The target was a DUF2087 domain-containing protein from Chloroflexota.

Target sequence: MRVVSLEINPSYYRKLFAQWTSNHPSLPEFPEDQKQRLVALHFVMMAFEEGVDYSEEDLNQGIRDRNLFATDHVQIRLSLINNGFLIQIKGSGTDSYRPSRLYLNKANWDPSIPGIS

Starting nanobody, numbered sequentially like the target: EVQLVESGGGVVQPGRSLRLSCAASGFTFSFYLMHWVRQAPGKGLEWIGNILFGVPPNYNPSLKSLVTISRDDSTNTLYLQMNSLRAEDTAIYYCARIRYQPFSKDSGYWGKGTLVTVSS

A model of the two together, with the target as the first chain:
């Protein structure tokens, strides 16, 4: 089954981003592999500060600014919520979103990877 | 506010080398993919390459042998080394923080550019 001992080291990180940032005719699709998805979603989460509640508008803009993939920011936001990266806070008028760093517990991250330490 | 300021342009003789710099401020430089793009007189934008911290650069295949991109995240600076310059390398050179390809100046953050003139 799913192993809590996933290893994310600098060489793995570099390989993924070398692939994702290559000059291809079109943007790559969002990764389906669970380990790759974790890294991709972490990269998006680095736009957001822990302890800050974001409006949907500001959250969406942060996602768009860091989105390396053809996948729409709405689908990425849903993935972040469904995987516990964001907490959706229901409001009387509009929702807000609270980043969570607990997702970092889903893998053993090398401290030299951006956004980890 | 995001600011990108290119420097190092000027007039240079053919066959010489030139190093351009881009000073970045207003964002966590090490977290963003950075690009070099140029525009020759009367021409469209030409992508030179990009670089993400900790990852080898990607280059336009037609320019790969002529250019080297590097970054110094301790000084928030992006570099473009150009060698064996030719008249056709005359252009305004931009650094940019952008996501989309193909590029548009209407998306992302761009510097004002630095002019390189290669006089024959």
């Amino acid at each position: 089954m799913r192993v809590v001992s996933l290893e994310i080291n600098p060489s793995y990180y570099r390989k993924l981003f070398a692939q994702w940032t290559s000059n291809h005719p079109s943007l790559p699709e969002f990764p389906e592999d669970q380990k790759q998805r974790l890294v991709a979603l972490h990269f998006v989460m680095m736009a957001f500060e822990e302890g800050v509640d974001y409006s949907e508008e500001d959250l969406n803009q942060g996602i768009r600014d860091r989105n390396l993939f053809a996948t729409d920011h709405v689908q990425i936001r849903l993935s972040l919520i469904n995987n516990g990266f964001l907490i959706q806070i229901k409001g009387s008028g509009t929702d807000s979103y609270r980043p969570s760093r607990l997702y970092l517990n889903k893998a053993n991250w090398d401290p030299s990877i951006p956004g980890i330490s | 506010e995001v600011q990108l300021v290119e420097s190092g342009g000027g007039v240079v003789q053919p066959g010489r080398s030139l190093r351009l710099s881009c000073a970045a401020s207003g964002f966590t430089f090490s977290f963003y993919l950075m690009h070099w793009v140029r525009q020759a007189p009367g021409k469209g934008l030409e992508w030179i390459g990009n670089i993400l911290f900790g990852v080898p650069p990607n280059y336009n295949p037609s320019l790969k042998s002529l250019v080297t991109i590097s970054r110094d995240d301790s000084t928030n600076t992006l570099y473009l080394q150009m060698n064996s310059l030719r008249a056709e390398d005359t252009a305004i050179y931009y650094c940019a923080r952008i996501r989309y390809q193909p590029f548009s100046k209407d998306s992302g953050y761009w510097g004002k550019g630095t002019l390189v003139t290669v006089s024959s």

All structures and binding outcomes here were predicted from modelled interfaces, not measured.

The first step made the substitution Tyr32Asp in CDR1 of the starting design, the initial reference. The tyrosine had rested against target Arg66. The variant ranked worse and was set aside. It could not be placed reliably on the target, but the result suggested that an opposite charge was no replacement for a ring lying against the arginine.

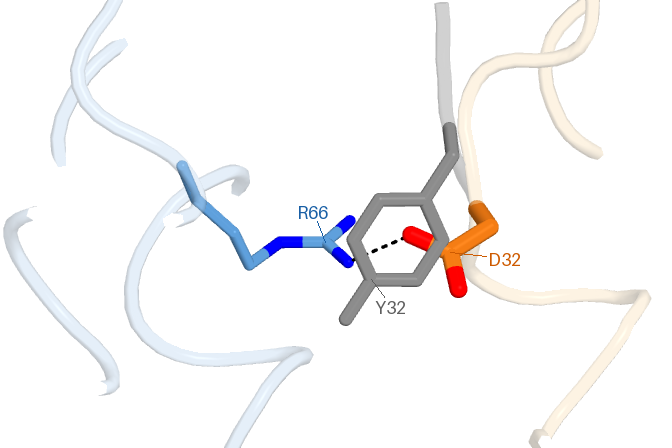
Tyr32Asp beside target Arg66, with the old side chain in gray, the new one in orange and the target in blue. Only one of the repeated predictions is pictured each time, with dashes for its possible hydrogen bonds; the text counts only contacts that most of the models share.

Asn58Glu changed a CDR2 residue that hydrogen-bonded to both the backbone and side chain of target Thr21 and touched Ser22. This was a far poorer predicted binder than the reference. No dependable structure emerged; glutamate, being longer and lacking the amide's hydrogen-bond donor, probably could not reproduce those bonds.

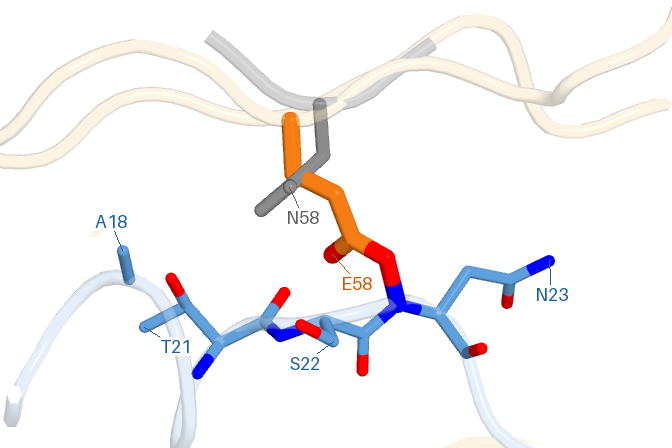
Asn58Glu with target Ala18, Thr21, Ser22 and Asn23.

The next step combined Phe31Gly + Arg99Asn + Gln101Ser. In CDR1, Phe31 lay against target Met46 and bonded through its backbone to target Arg66. In CDR3, Arg99 hydrogen-bonded to the target backbone at Arg64, Asn67 and Phe69, while Gln101 grazed target Ser22, Asn23 and His24. The ranking hardly moved, and the reference stayed. In a shifted pose, Gly31 kept the backbone bond, Asn99 bonded to the backbone of target Asp65, and Ser101 brushed target Leu27. Either the old side chains were dispensable or losses and gains cancelled.

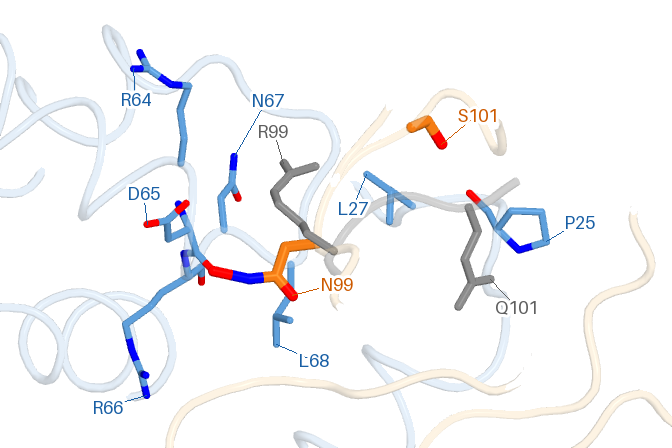
Arg99Asn and Gln101Ser with target Pro25, Leu27 and Arg64 through Leu68.

Gln101Lys altered only the glutamine at the edge of target residues 22 to 24. It ranked level with the reference and was not kept. The lysine bonded to the backbone of target Thr21 and touched Asn23, gains perhaps offset by the cost of ordering a flexible, charged side chain.

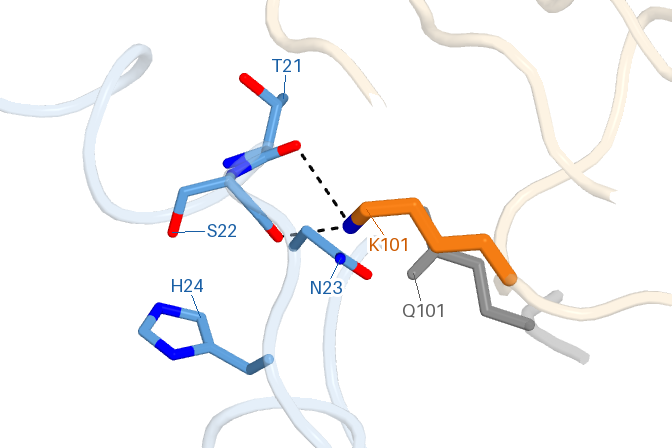
Gln101Lys with target Thr21, Ser22, Asn23 and His24.

Asn50Asp + Asn58His + Arg99Gln replaced three residues that bonded to the target backbone: the two CDR2 asparagines at Thr21, and the arginine at Arg64, Asn67 and Phe69. Together they gave a poorer predicted binder, with no trustworthy pose. Disturbed hydrogen bonding at Thr21 would agree with the Asn58Glu result, although no single substitution could be blamed.

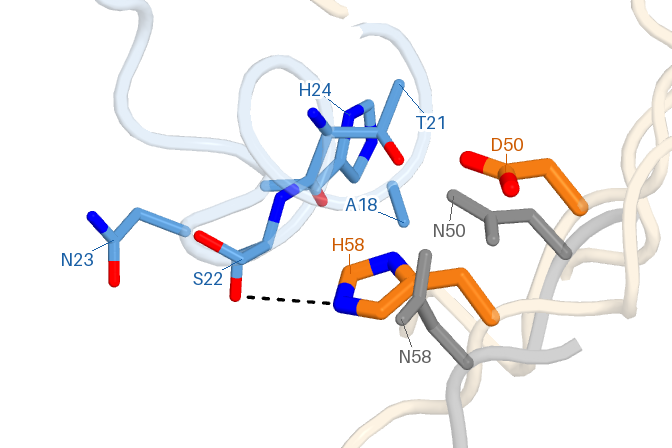
Asn58His and Asn50Asp with target Ala18 and Thr21 through His24.

In Tyr32Phe + Leu33Tyr + Tyr100His, the outgoing CDR1 residues 32 and 33 contacted target Arg66 and Thr21, respectively, and Tyr100 of CDR3 contacted target Leu27. The combination ranked far worse. Its placement was uncertain, leaving the effects of a lost hydroxyl, added bulk and a smaller, more polar ring unresolved.

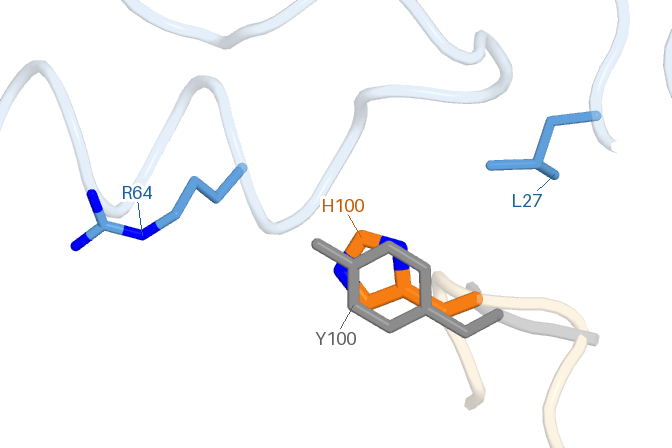
Tyr100His with target Leu27 and Arg64, the variant superimposed on the reference pose.

Leu52Trp enlarged a CDR2 side chain that sat against target Phe17 and Phe43. Predicted binding was poorer. With no reliable model the cause remained an inference, but the two target rings may have left room for leucine and too little for a rigid indole.

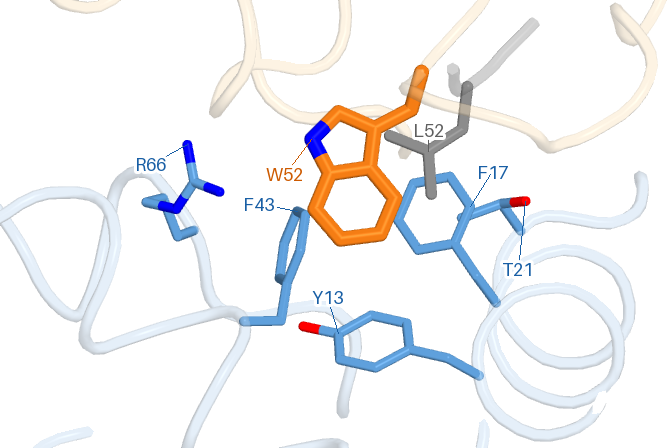
Leu52Trp with target Tyr13, Phe17, Thr21, Phe43 and Arg66.

Gly54Asp added a side chain where CDR2 only just reached Arg14, on a target helix. The variant ranked far better and became the reference. Asp54 lay against Arg14 and formed a salt bridge with it, while binder Phe53, already touching target Pro114, gained contacts with target Tyr13, Phe17 and Phe43. The charge pair probably anchored the loop so that its neighbouring ring could settle into this aromatic patch.

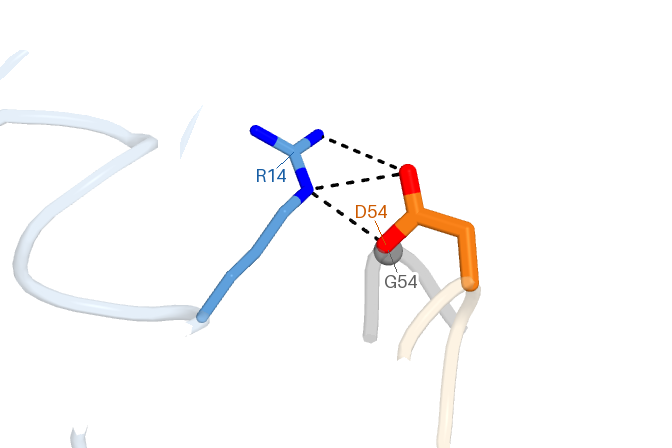
Gly54Asp with target Arg14.

Asn50Tyr followed, at a CDR2 position that in the new reference made only glancing contact with target Thr21. Predicted binding was about the same, so asparagine stayed. The tyrosine pressed against Thr21 and bonded to its backbone, and binder Phe31 and Tyr100 gained contacts with target Gly115 and Leu68. Binder Asn58, however, lost a hydrogen bond to Thr21 and its contact with Ser22, apparently an even trade.

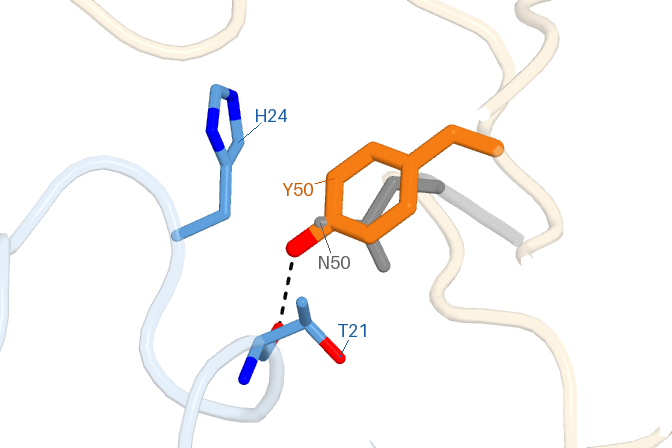
Asn50Tyr with target Thr21 and His24.

Arg99Asn was then made alone. In this reference the CDR3 arginine simply leaned on target Arg64, without its earlier backbone bonds. The result was a better predicted binder, carried forward as the reference. Asn99 only skimmed target Gln61, Arg64 and Asp65, so new contacts did not explain the gain. Removing a positive charge from beside Arg64 may have helped; the earlier, neutral trial of this substitution had involved other changes and a shifted pose.

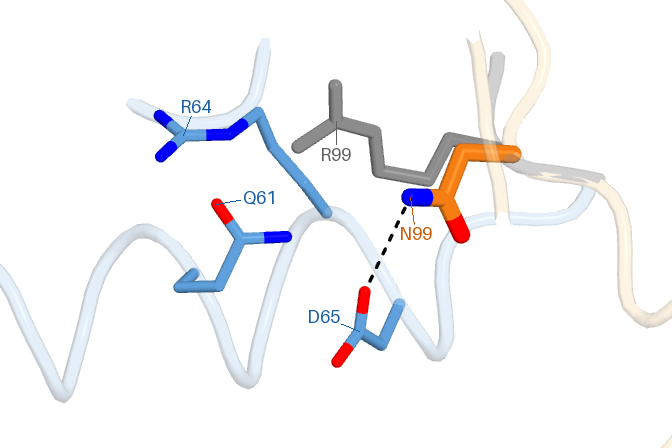
Arg99Asn with target Gln61, Arg64 and Asp65.

Leu33Tyr, also made alone, replaced a CDR1 leucine in light contact with target Thr21 and Leu68. It ranked far worse, and no credible pose was obtained. Light contact need not mean spare room, and tyrosine was probably too bulky here. This substitution could have been enough to account for the earlier triple that contained it.

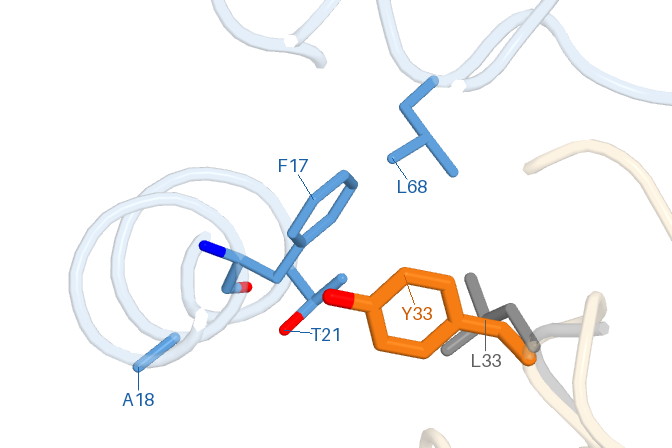
Leu33Tyr with target Phe17, Ala18, Thr21 and Leu68, the variant superimposed on the reference pose.

Phe31Leu removed a CDR1 ring that touched target Met46 and Pro114, at a residue whose backbone bonded to target Arg66. The ranking was essentially unchanged, and the reference stood. Leucine gave up Pro114 but kept the other two interactions, suggesting, as the glycine variant had, that the ring mattered little.

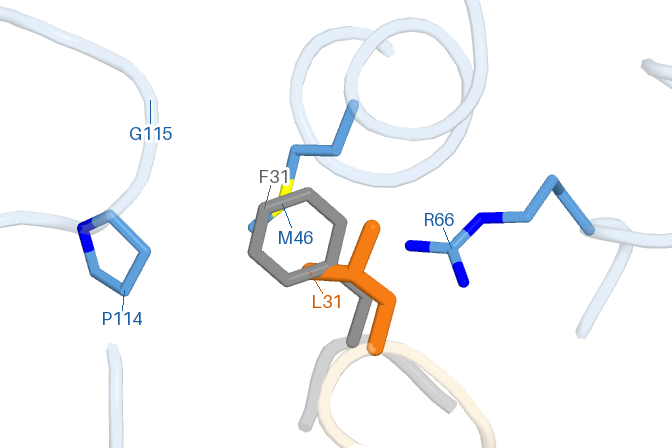
Phe31Leu with target Met46, Arg66, Pro114 and Gly115.

Tyr32Met + Phe103Tyr + Tyr109Glu spanned CDR1 and CDR3. Tyr32 had lain against target Arg66 and Phe103 against target His24, while Tyr109 scarcely reached target Asp65. This variant was a far poorer predicted binder. Met32 contacted Asp65 instead of Arg66, Tyr103 touched target His24 and Pro25, and Glu109 found no lasting partner. Elsewhere, binder Leu33 and Leu52 gained contacts with target Leu68 and Thr21, but Phe31 lost its bond to Arg66, Leu52 left target Phe43, and Phe53 left target Pro114. A loosened hold on Arg66 was a plausible cause, though the substitutions were not separated.

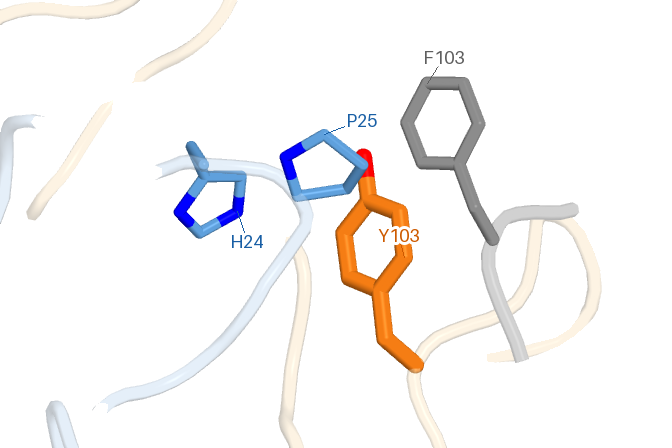
Phe103Tyr with target His24 and Pro25, the old binder superimposed on the new pose.

Tyr32Arg put a positive charge in place of the ring beside target Arg66. The design ranked far worse and had no well-defined pose. Repulsion may have contributed, but because aspartate had also ranked worse, loss of aromatic packing was the likelier common cause.

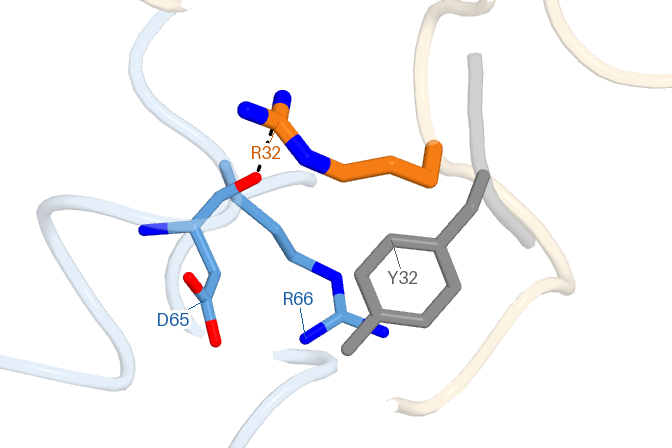
Tyr32Arg with target Asp65 and Arg66.

Phe53Lys exchanged the CDR2 ring that lay among target Tyr13, Phe17, Phe43 and Pro114. A poorer predicted binder resulted. Lysine made no stable contact, and target Arg14 lost both its salt bridge to binder Asp54 and its contact with binder Val55. The aromatic packing and the salt bridge thus seemed to support each other.

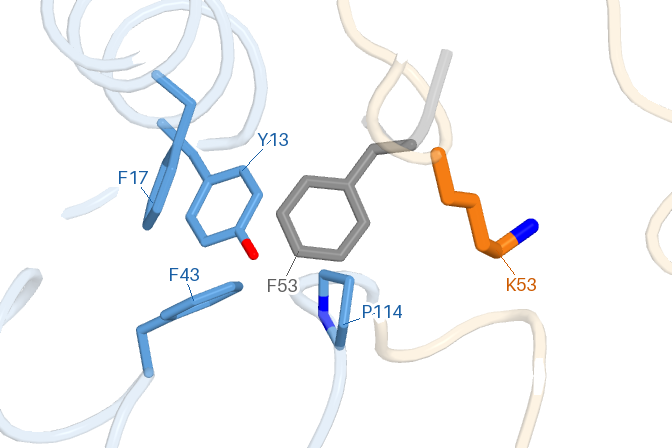
Phe53Lys with target Tyr13, Phe17, Phe43 and Pro114.

Arg97Ser shortened a CDR3 residue that formed a salt bridge with target Asp65. Against the reference, it ranked far worse. Serine hardly reached Asp65, and binder Tyr100 lost contact with target Leu27. The arginine probably supplied both a matching charge and a tether that positioned the loop.

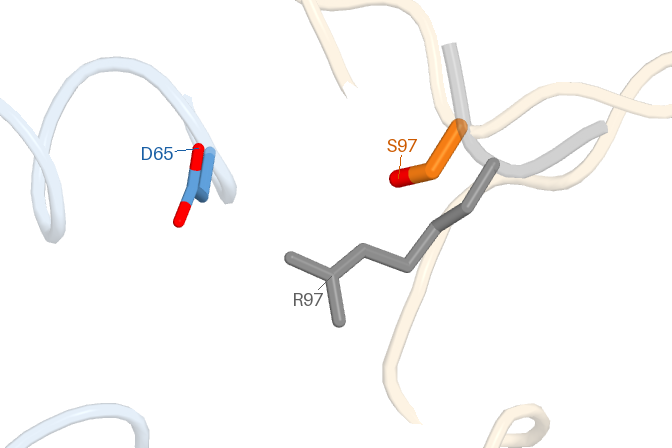
Arg97Ser with target Asp65.

Phe31Leu + Val55Leu + Tyr100Pro changed one residue in each CDR. Phe31 had contacted target Met46, Pro114 and Arg66; Val55, target Arg14, Phe17 and Ala18; and Tyr100, target His24, Leu27 and Leu68. The combination ranked better and became the reference. Leu31 kept Met46 and the backbone bond to Arg66, Leu55 kept Arg14 and Phe17, and Pro100 lay against target Leu27, Asn67 and Leu68. Binder Leu33 now settled on Leu68, while Asp54 retained only its salt bridge to Arg14. Proline may have stiffened CDR3 in a suitable shape. Since Phe31Leu alone had been neutral, the gain more likely involved positions 55 or 100, but neither was isolated.

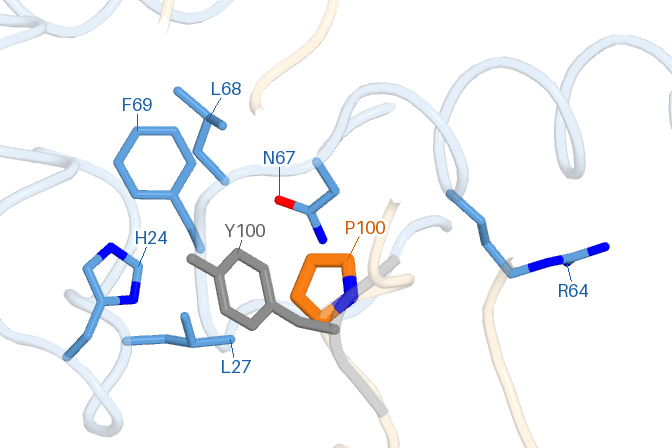
Tyr100Pro with target His24, Leu27, Arg64, Asn67, Leu68 and Phe69.

Asp54Ile placed a hydrophobic side chain where CDR2 had its salt bridge to target Arg14. The variant ranked worse. Isoleucine touched target Tyr13 and Arg14, and binder Leu55 reached target Ala18, but binder Phe53 lost target Phe17. The added packing apparently did not repay the missing charge pair.

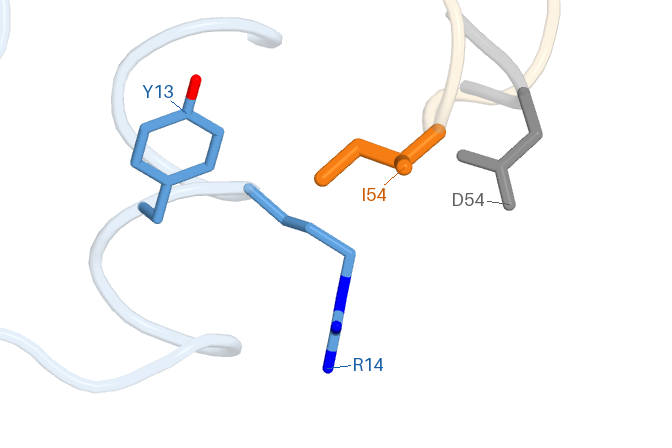
Asp54Ile with target Tyr13 and Arg14.

Asp54Tyr replaced the same salt-bridging aspartate with a polar aromatic residue. It too was a poorer predicted binder than the reference. Tyrosine lay against target Arg14 and hydrogen-bonded to it, so contact alone seemed insufficient. Aspartate had outranked glycine, isoleucine and tyrosine, most simply explained by its negative charge.

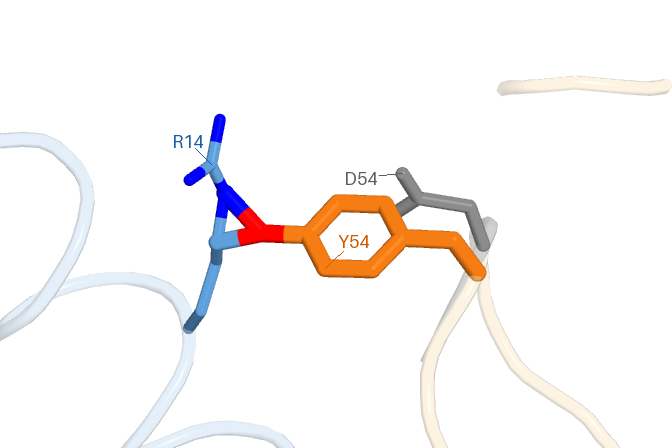
Asp54Tyr with target Arg14.

The best design overall carried Phe31Leu + Gly54Asp + Val55Leu + Arg99Asn + Tyr100Pro. It ranked far better than the starting design, and its interface was predicted with confidence.

Final sequence: EVQLVESGGGVVQPGRSLRLSCAASGFTFSLYLMHWVRQAPGKGLEWIGNILFDLPPNYNPSLKSLVTISRDDSTNTLYLQMNSLRAEDTAIYYCARINPQPFSKDSGYWGKGTLVTVSS

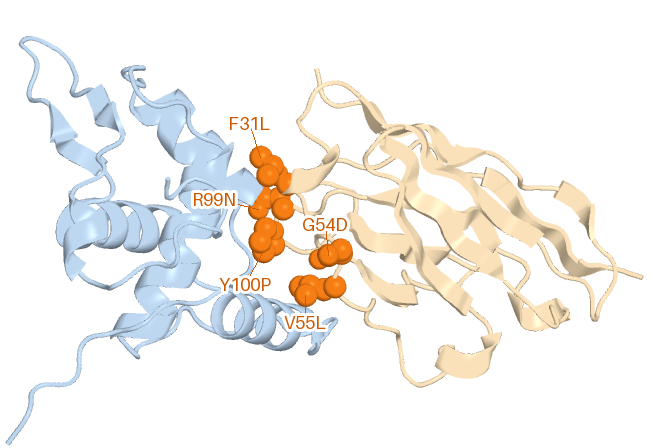
The final complex, with the target in pale blue, the binder in pale orange and the side chains that differ from the start as orange spheres.

The predictions favored a binder that paired two target charges, with Asp54 facing target Arg14 and Arg97 facing target Asp65. Beside the first pair, they favored a hydrophobic CDR2: Leu52 and Phe53 against target Phe17 and Phe43, and an aliphatic residue at 55. Binder Asn58 supplied an amide for hydrogen bonds to target Thr21, Tyr32 a ring against target Arg66, and Leu33 a moderately sized side chain by target Thr21 and Leu68. In CDR3, asparagine was preferred to arginine at 99 once Asp54 was present, and proline at 100 belonged to a favorable combination.

Binder positions 31, 50 and 101 tolerated the single substitutions tried there. Predicted binding was best served by avoiding larger aromatic residues at 33 and 52, charged residues at 32, lysine at 53, glutamate at 58, and the loss of either salt bridge.